Q: The target is the lipid/polyisoprenoid-binding YceI-like domain-containing protein from Actinomycetes.

Target sequence: MDTEQDRSRTSAPLAEITPPEITPPGLGRYEIDTGSSTIAFTTRHVFGLLPVRGTFAVRAGTVDVAEPLAASAVHVEIAAASFDTGNRARDAAVRSARFLDAGRHPVMTFDAGAEAVAGTAGGVRLTGTLTALGVSRTVGLEVGECTVTPRDFTLRATARVDRKEFGVTASPGMAGRHLGISLHIRCVKA

Starting binder: DRDDLIRRLYRRMARQLNDLESYKEAYNMFAPPEDDDDLSDSERRIARLIRRIFRRLRRRLERRRR

Predicted complex (target, then binder):
Amino acid sequence: MDTEQDRSRTSAPLAEITPPEITPPGLGRYEIDTGSSTIAFTTRHVFGLLPVRGTFAVRAGTVDVAEPLAASAVHVEIAAASFDTGNRARDAAVRSARFLDAGRHPVMTFDAGAEAVAGTAGGVRLTGTLTALGVSRTVGLEVGECTVTPRDFTLRATARVDRKEFGVTASPGMAGRHLGISLHIRCVKA
Amino acid sequence: DRDDLIRRLYRRMARQLNDLESYKEAYNMFAPPEDDDDLSDSERRIARLIRRIFRRLRRRLERRRR
């Protein structure tokens, strides 16, 4: 009987396996495919009692993958009015001037450039600037997966956003302060 | 104790929702819909509690206008 696979009986615990390596995409300019890309979020309203899930839509975006990787650049535009939790009354209230103020600030942006990419124990971190309500703050994306083909790549990442950093302070405790962000982004070579 | 949690939640909400205008905004933002079938059993129980608290607050605020 072949016992090569049985040698794993003494293997280190699987929890100690080196984190997955992230395969970088091929060089060049890519555009985000907005129809297949998702920005999902979670938060907890009413003093942490009520979980709420929703999405934002990518309006447009580009990724320039360069050599060295540090010369790469990312620009993403996010439609503020695309906020959607499946609850019409809530979504309208969140778009209002007291929260997202989507009429006066219709586009949020994420920009990352030189030296934005760093390795971490859990994968790759992409650090950039999120601008919302005219306020810019540093946000780190934890990239967990990148699936690459010659013509496109798909990226899964997470982030955490504190609404107070952007001046969205209404309804403390009732409205969740922190948003957990999950990204599924498909980029297609331009 | 759950009764203590309910009383504390009511008081915290009442402090923030002390007029009908602020009540209406919070209701639109935070009141869970009655027929949301996507909720788990525990989430449905929490949703019913939150709806009850909103109804109680509305009744209190309407009495204070008199």
């Amino acid at each position: 009987m072949d016992t090569e696979q049985d040698r794993s009986r003494t293997s280190a615990p699987l929890a100690e396996i080196t984190p997955p390596e992230i395969t970088p995409p091929g060089l060049g300019r890519y555009e985000i495919d907005t129809g297949s890309s998702t920005i999902a979020f979670t938060t907890r309203h009413v003093f942490g009692l009520l979980p709420v899930r929703g999405t934002f839509a990518v309006r447009a975006g580009t990724v320039d993958v360069a050599e060295p990787l540090a010369a790469s650049a990312v620009h993403v535009e996010i439609a503020a009015a695309s906020f959607d939790t499946g609850n019409r009354a809530r979504d309208a209230a969140v778009r209002s001037a007291r929260f997202l103020d989507a009429g006066r600030h219709p586009v949020m942006t994420f920009d990352a450039g030189a030296e934005a990419v760093a390795g971490t124990a859990g994968g790759v971190r992409l650090t950039g600037t999120l601008t919302a309500l005219g306020v810019s703050r540093t946000v780190g994306l934890e990239v967990g997966e990148c699936t690459v083909t010659p013509r496109d790549f798909t990226l899964r990442a997470t982030a955490r956003v504190d609404r107070k950093e952007f001046g969205v302070t209404a309804s403390p405790g009732m409205a969740g302060r922190h948003l957990g962000i999950s990204l599924h982004i498909r980029c297609v070579k331009a | 104790d759950r009764d203590d949690l309910i009383r504390r939640l009511y008081r915290r909400m009442a402090r923030q929702l002390n007029d009908l205008e602020s009540y209406k905004e919070a209701y639109n933002m935070f009141a869970p819909p009655e027929d949301d079938d996507d909720l788990s059993d525990s989430e449905r129980r929490i949703a019913r509690l939150i709806r009850r608290i909103f109804r109680r607050l509305r009744r209190r605020l309407e009495r204070r206008r008199r």

None of these binders has been made or tested; all structures and binding effects are predictions.

The first round makes L9->P and Q16->E in binder helix 1. L9 rests against target F47 and L49, and Q16 hydrogen-bonds to the backbone of target P172. How is the bound state affected?

A: It is predicted to be destabilised, so the starting binder remains the working design. P9 only grazes leucine's partners, and E16 loses the bond. Proline probably also distorts the helix.

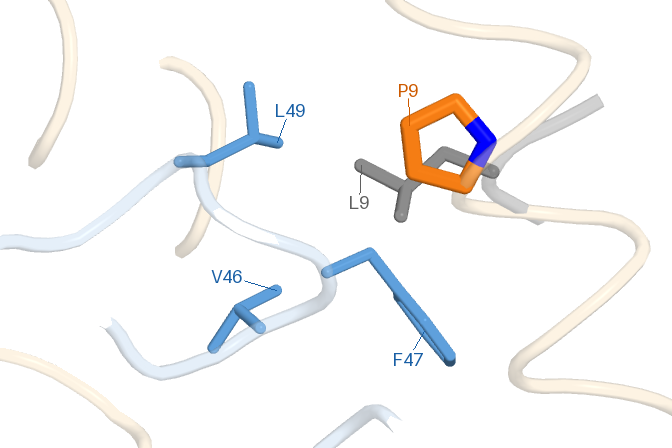
L9->P beside target V46, F47 and L49, with the old side chain gray, the new one orange and target residues blue. Dashes in these pictures mark polar contacts in a single prediction; a bond that most other predictions lack is treated as absent in the text.

Q: In helix 2, N28 touches target A89 and shares a backbone hydrogen bond with R90, while F30 contacts target H45, V46, S171, M174 and A175. Will N28->M with F30->E bind worse?

A: Yes, far worse in the prediction, with no reliable binding position. A charge in phenylalanine's largely nonpolar site is a plausible cause.

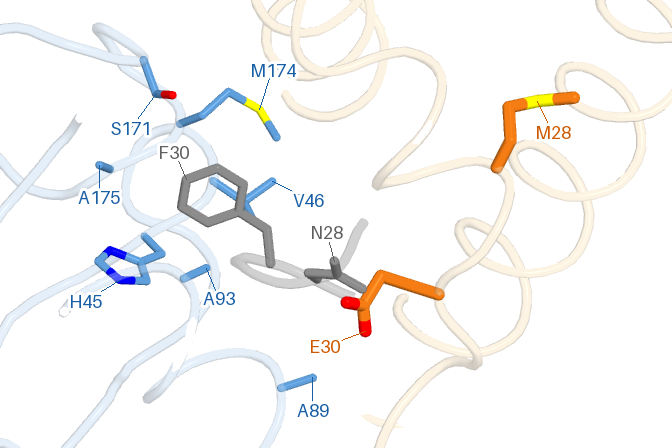
F30->E and N28->M overlaid on the earlier pose, near target H45, V46, A89 and M174.

Q: L9 contacts target F47 and L49, and E43 in helix 3 touches target P51. Do L9->F and E43->G strengthen or weaken binding?

A: They are predicted to weaken it. F9 reaches target V46, F47 and M174, G43 loses contact, and binder R12 replaces Q16 in bonding to target P172. Glycine may loosen the helix, or the bulky ring may shift the fit.

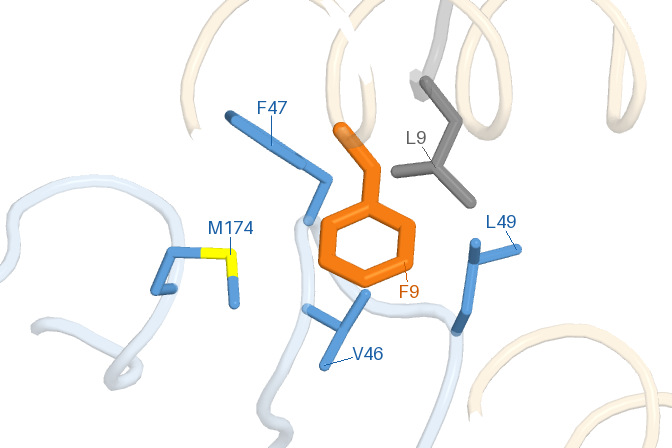
L9->F among target V46, F47, L49 and M174.

Q: F30 sits in the patch around target H45 and M174, and F54 in helix 3 grazes that methionine. Are F30->L and F54->Y likely to gain or lose affinity?

A: Likely neither; predicted affinity holds, and the working design stays. L30 keeps target H45, V46 and M174, while Y54 remains peripheral. Leucine seems to supply enough nonpolar surface without a ring.

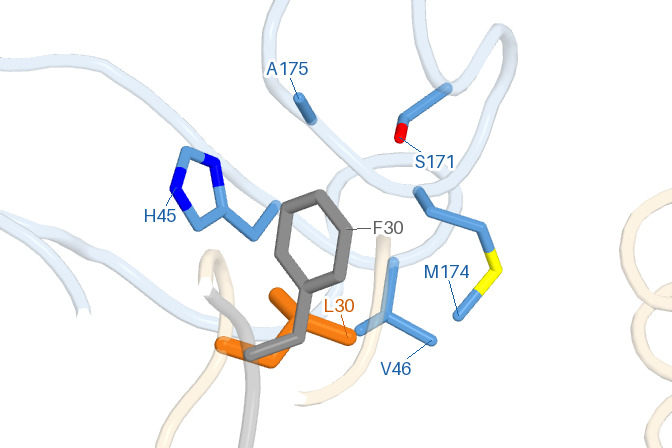
F30->L with target H45, V46, S171, M174 and A175.

Q: D1, in a loop, has no lasting target contact, while N28 meets target A89 and R90. Would D1->S with N28->K lose grip?

A: No, its predicted grip tightens, and it becomes the working design. S1 stays free, and K28 touches target A89 without the backbone bond. These contacts don't explain the gain.

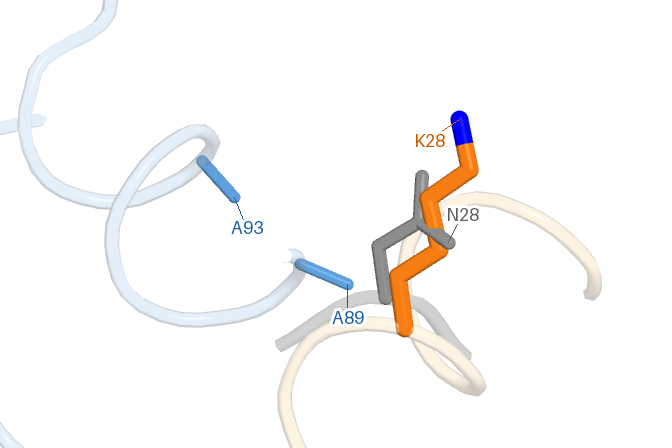
N28->K near target A89 and A93.

Q: K28 now touches target A89, and A47 in helix 3 brushes target L50. What do K28->N and A47->G do to the bound state?

A: Its computed stability is about the same, so the working design keeps K28 and A47. N28 restores the bond to target R90, and G47 has no stable contact. This cautions against crediting lysine alone for the previous gain.

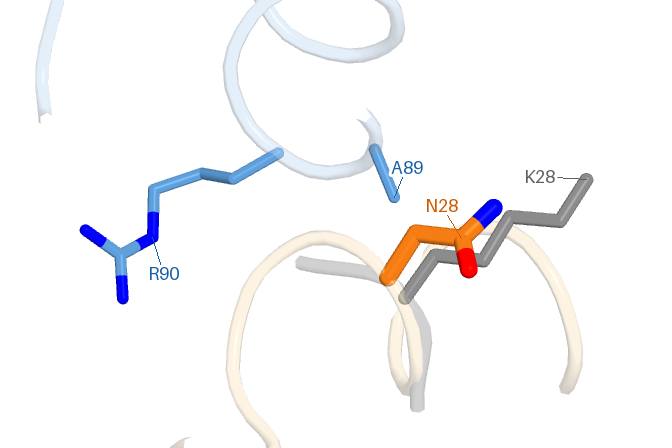
K28->N beside target A89 and R90.

Q: Q16 bonds to target P172, and M29 in helix 2 lies against target V94 and F99. Is Q16->Y with M29->F going to bind worse?

A: Yes, it is predicted to bind much worse. Yet Y16 bonds to target S171 and touches P172 and M174, while F29 adds target R90 and A93. The two rings may crowd the interface despite the extra contacts.

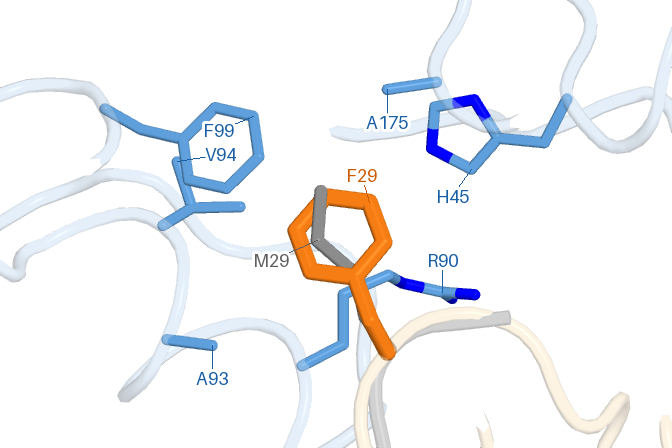
M29->F among target R90, A93, V94 and F99.

Q: Q16->L and E43->F replace the residues meeting target P172 and P51, respectively. Is binding strengthened or weakened?

A: It is predicted to weaken greatly, and no dependable pose emerges. Leucine's side chain cannot make glutamine's hydrogen bond, which may contribute.

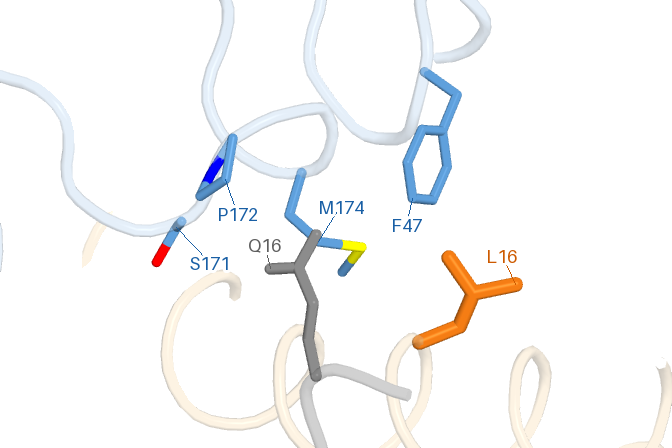
Q16->L overlaid on the earlier pose, near target F47, S171, P172 and M174.

Q: Loop residue D38 lightly touches target R53, as F54 does target M174. Do D38->K and F54->R gain or lose affinity?

A: They are expected to lose a great deal, and the binder's placement becomes uncertain. Lysine may repel target R53, while arginine may suit the nonpolar methionine poorly.

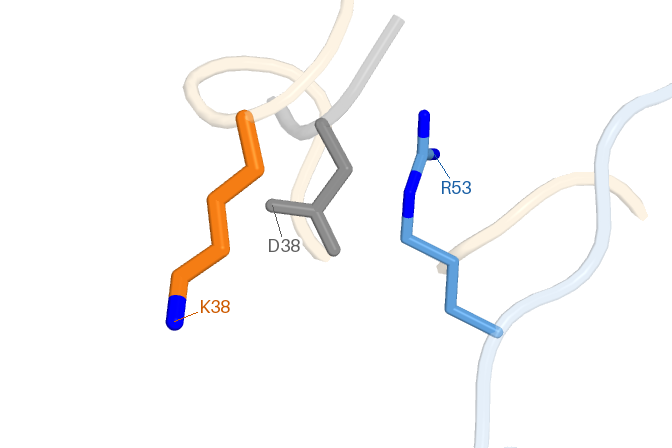
D38->K beside target R53.

Q: M29 contacts target V94 and F99, while I53 in helix 3 has no regular target partner. Would M29->A with I53->V loosen the grip?

A: No, the modelled grip tightens, and both mutations enter the working design. A29 only skims target H45, R90 and A93, and V53 stays off the interface. Binder L9 gains target V46, and binder E43 forms a salt bridge with target R53. A smaller residue at 29 may let the binder settle better, though neither mutation is isolated.

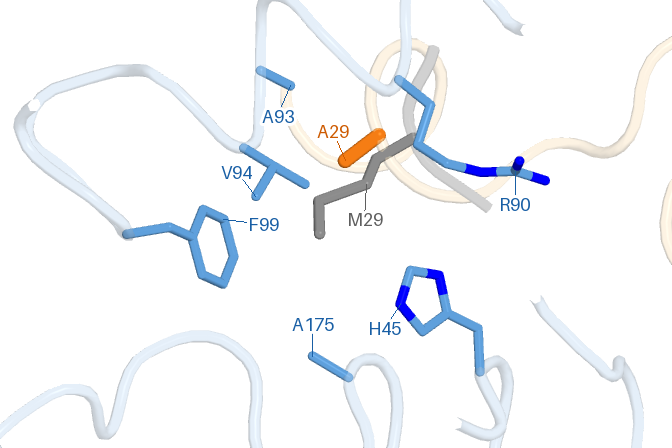
M29->A among target H45, R90, A93, V94 and F99.

Q: A29 skims target H45, R90 and A93, and loop residue P33 brushes target N87. How do A29->L and P33->W affect the bound state?

A: It is strongly destabilised in the prediction. L29 reaches target F99 and A175 and makes a backbone hydrogen bond to R90, while W33 meets target L50. However, binder L9, Q16 and F30 lose their respective links to target V46, P172 and S171. Added bulk may displace them.

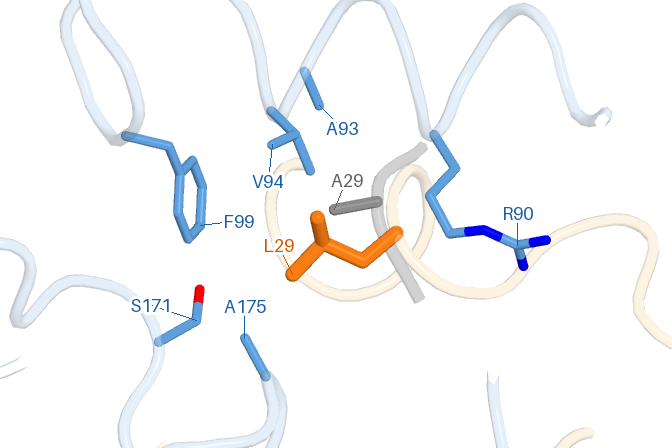
A29->L near target R90, F99 and A175.

Q: R12 in helix 1 leans on target F47, and loop residue L39 grazes target L50 and P51. Will R12->K with L39->Y bind worse?

A: No, about equally by prediction, and neither is kept. K12 still meets target F47, and Y39 brushes target L50. Lysine's long carbon chain probably substitutes for arginine's.

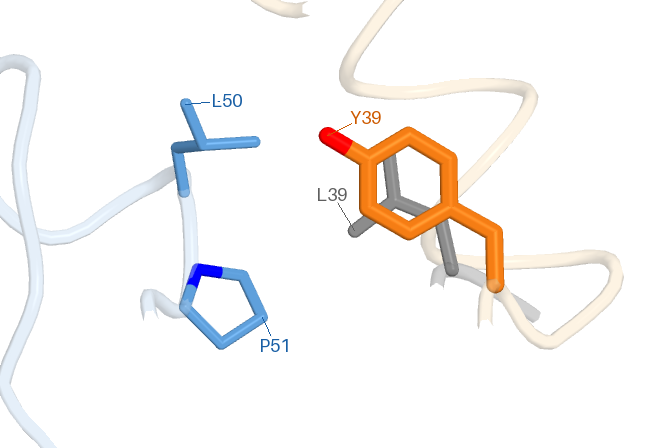
L39->Y beside target L50 and P51.

Q: Now R12->K, next to target F47, comes with A26->Y, at a helix 2 position without stable target contact. Is binding stronger or weaker?

A: It is predicted to be weaker. K12 keeps its contact and Y26 reaches target M174, but binder E43 loses its bridge to target R53. Since lysine is tolerated in the previous round, the bulky tyrosine is the likelier cause.

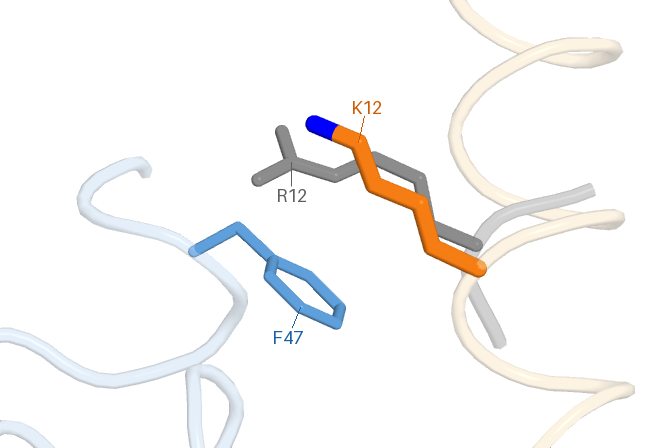
R12->K beside target F47.

Q: E25 in helix 2 forms a salt bridge with target R98, and loop residue P32 rests on target L50. Would E25->L and P32->K gain or lose affinity?

A: A large loss is predicted. L25 touches target R98 without pairing charges, and K32 only grazes target N87. Binder L9 and E43 also lose their links to target V46 and R53. The missing salt bridges and a more flexible loop could both matter.

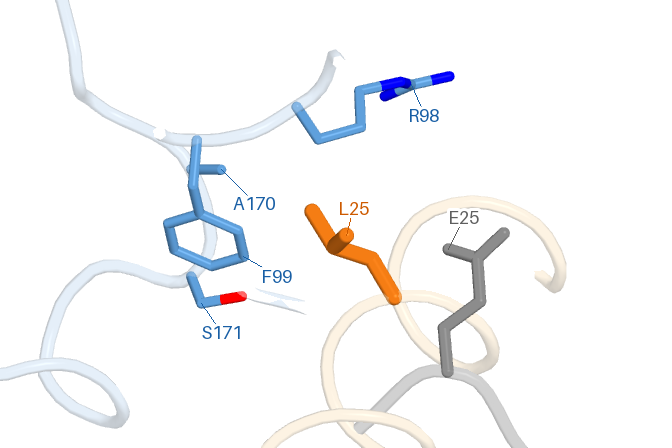
E25->L near target R98, F99, A170 and S171.

Q: R12 contacts target F47, and L39 lightly meets target L50 and P51. Would R12->Y with L39->P lose grip?

A: Yes, the predicted grip loosens sharply, leaving no trustworthy pose. Proline may constrain the loop, or tyrosine may fit poorly where a flexible, positive side chain serves.

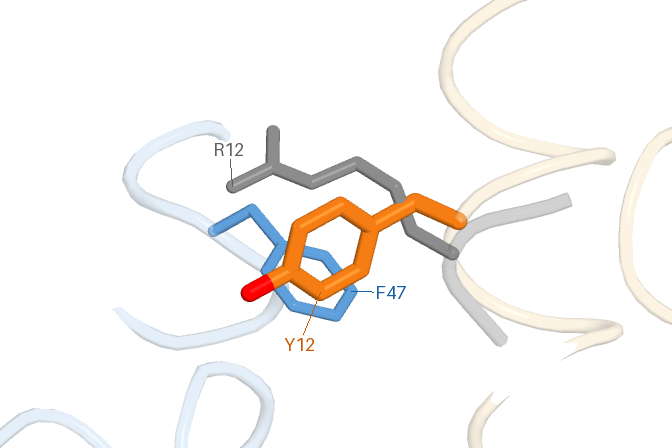
R12->Y beside target F47.

Q: A29 skims target H45, R90 and A93, while E43 touches target P51 and pairs with R53. How do A29->F and E43->T change the bound state?

A: It is predicted to be destabilised. F29 presses against target H45, R90, A93, V94 and F99, with a backbone bond to R90. T43 keeps target P51 but loses the salt bridge. That loss or crowding by the ring could be responsible.

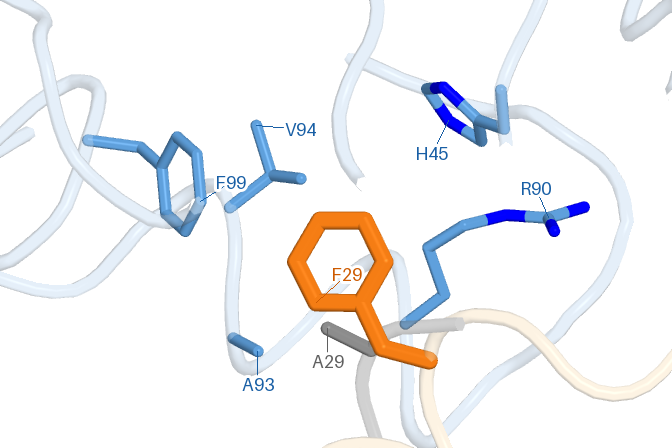
A29->F among target H45, R90, A93, V94 and F99.

Q: Which design comes out best overall?

A: The one carrying D1->S, N28->K, M29->A and I53->V. It is predicted to bind far better than the start, with a confidently modelled interface.

Final binder: SRDDLIRRLYRRMARQLNDLESYKEAYKAFAPPEDDDDLSDSERRIARLIRRVFRRLRRRLERRRR

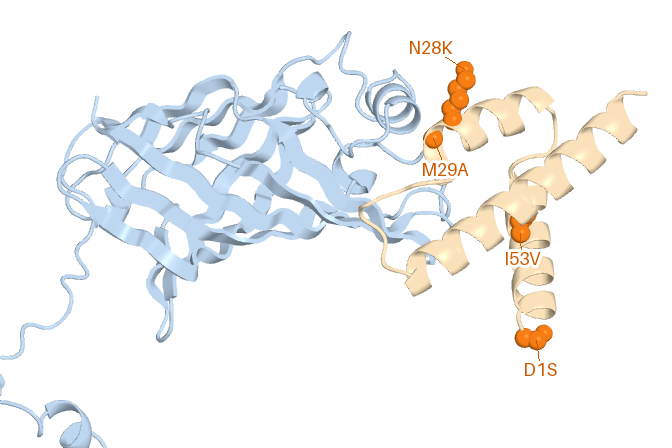
The final complex, with the target pale blue, the binder pale orange and side chains that differ from the start as orange spheres.

Q: What does this target want from a binder?

A: The predictions favor nonpolar side chains against target V46, F47, L49 and L50, supplied by binder L9, P32, I46 and I50. Binder M13 and F30 cover target M174, with leucine apparently tolerated at 30. Arginine or lysine suits binder position 12, against target F47.

They also favor keeping the polar links from binder Q16 to the backbone of target P172, and from binder E25 and E43 to target R98 and R53. In the final model, binder K28 and D38 add backbone hydrogen bonds with target R90 and R53.

Because the mutations come in pairs, the warnings are inferences. The predictions favor keeping binder positions 26 and 29 small, and avoiding proline at 9, negative charge at 30 and loss of the acids at 25, 38 and 43. Extra contacts from larger side chains often accompany weaker predicted binding here.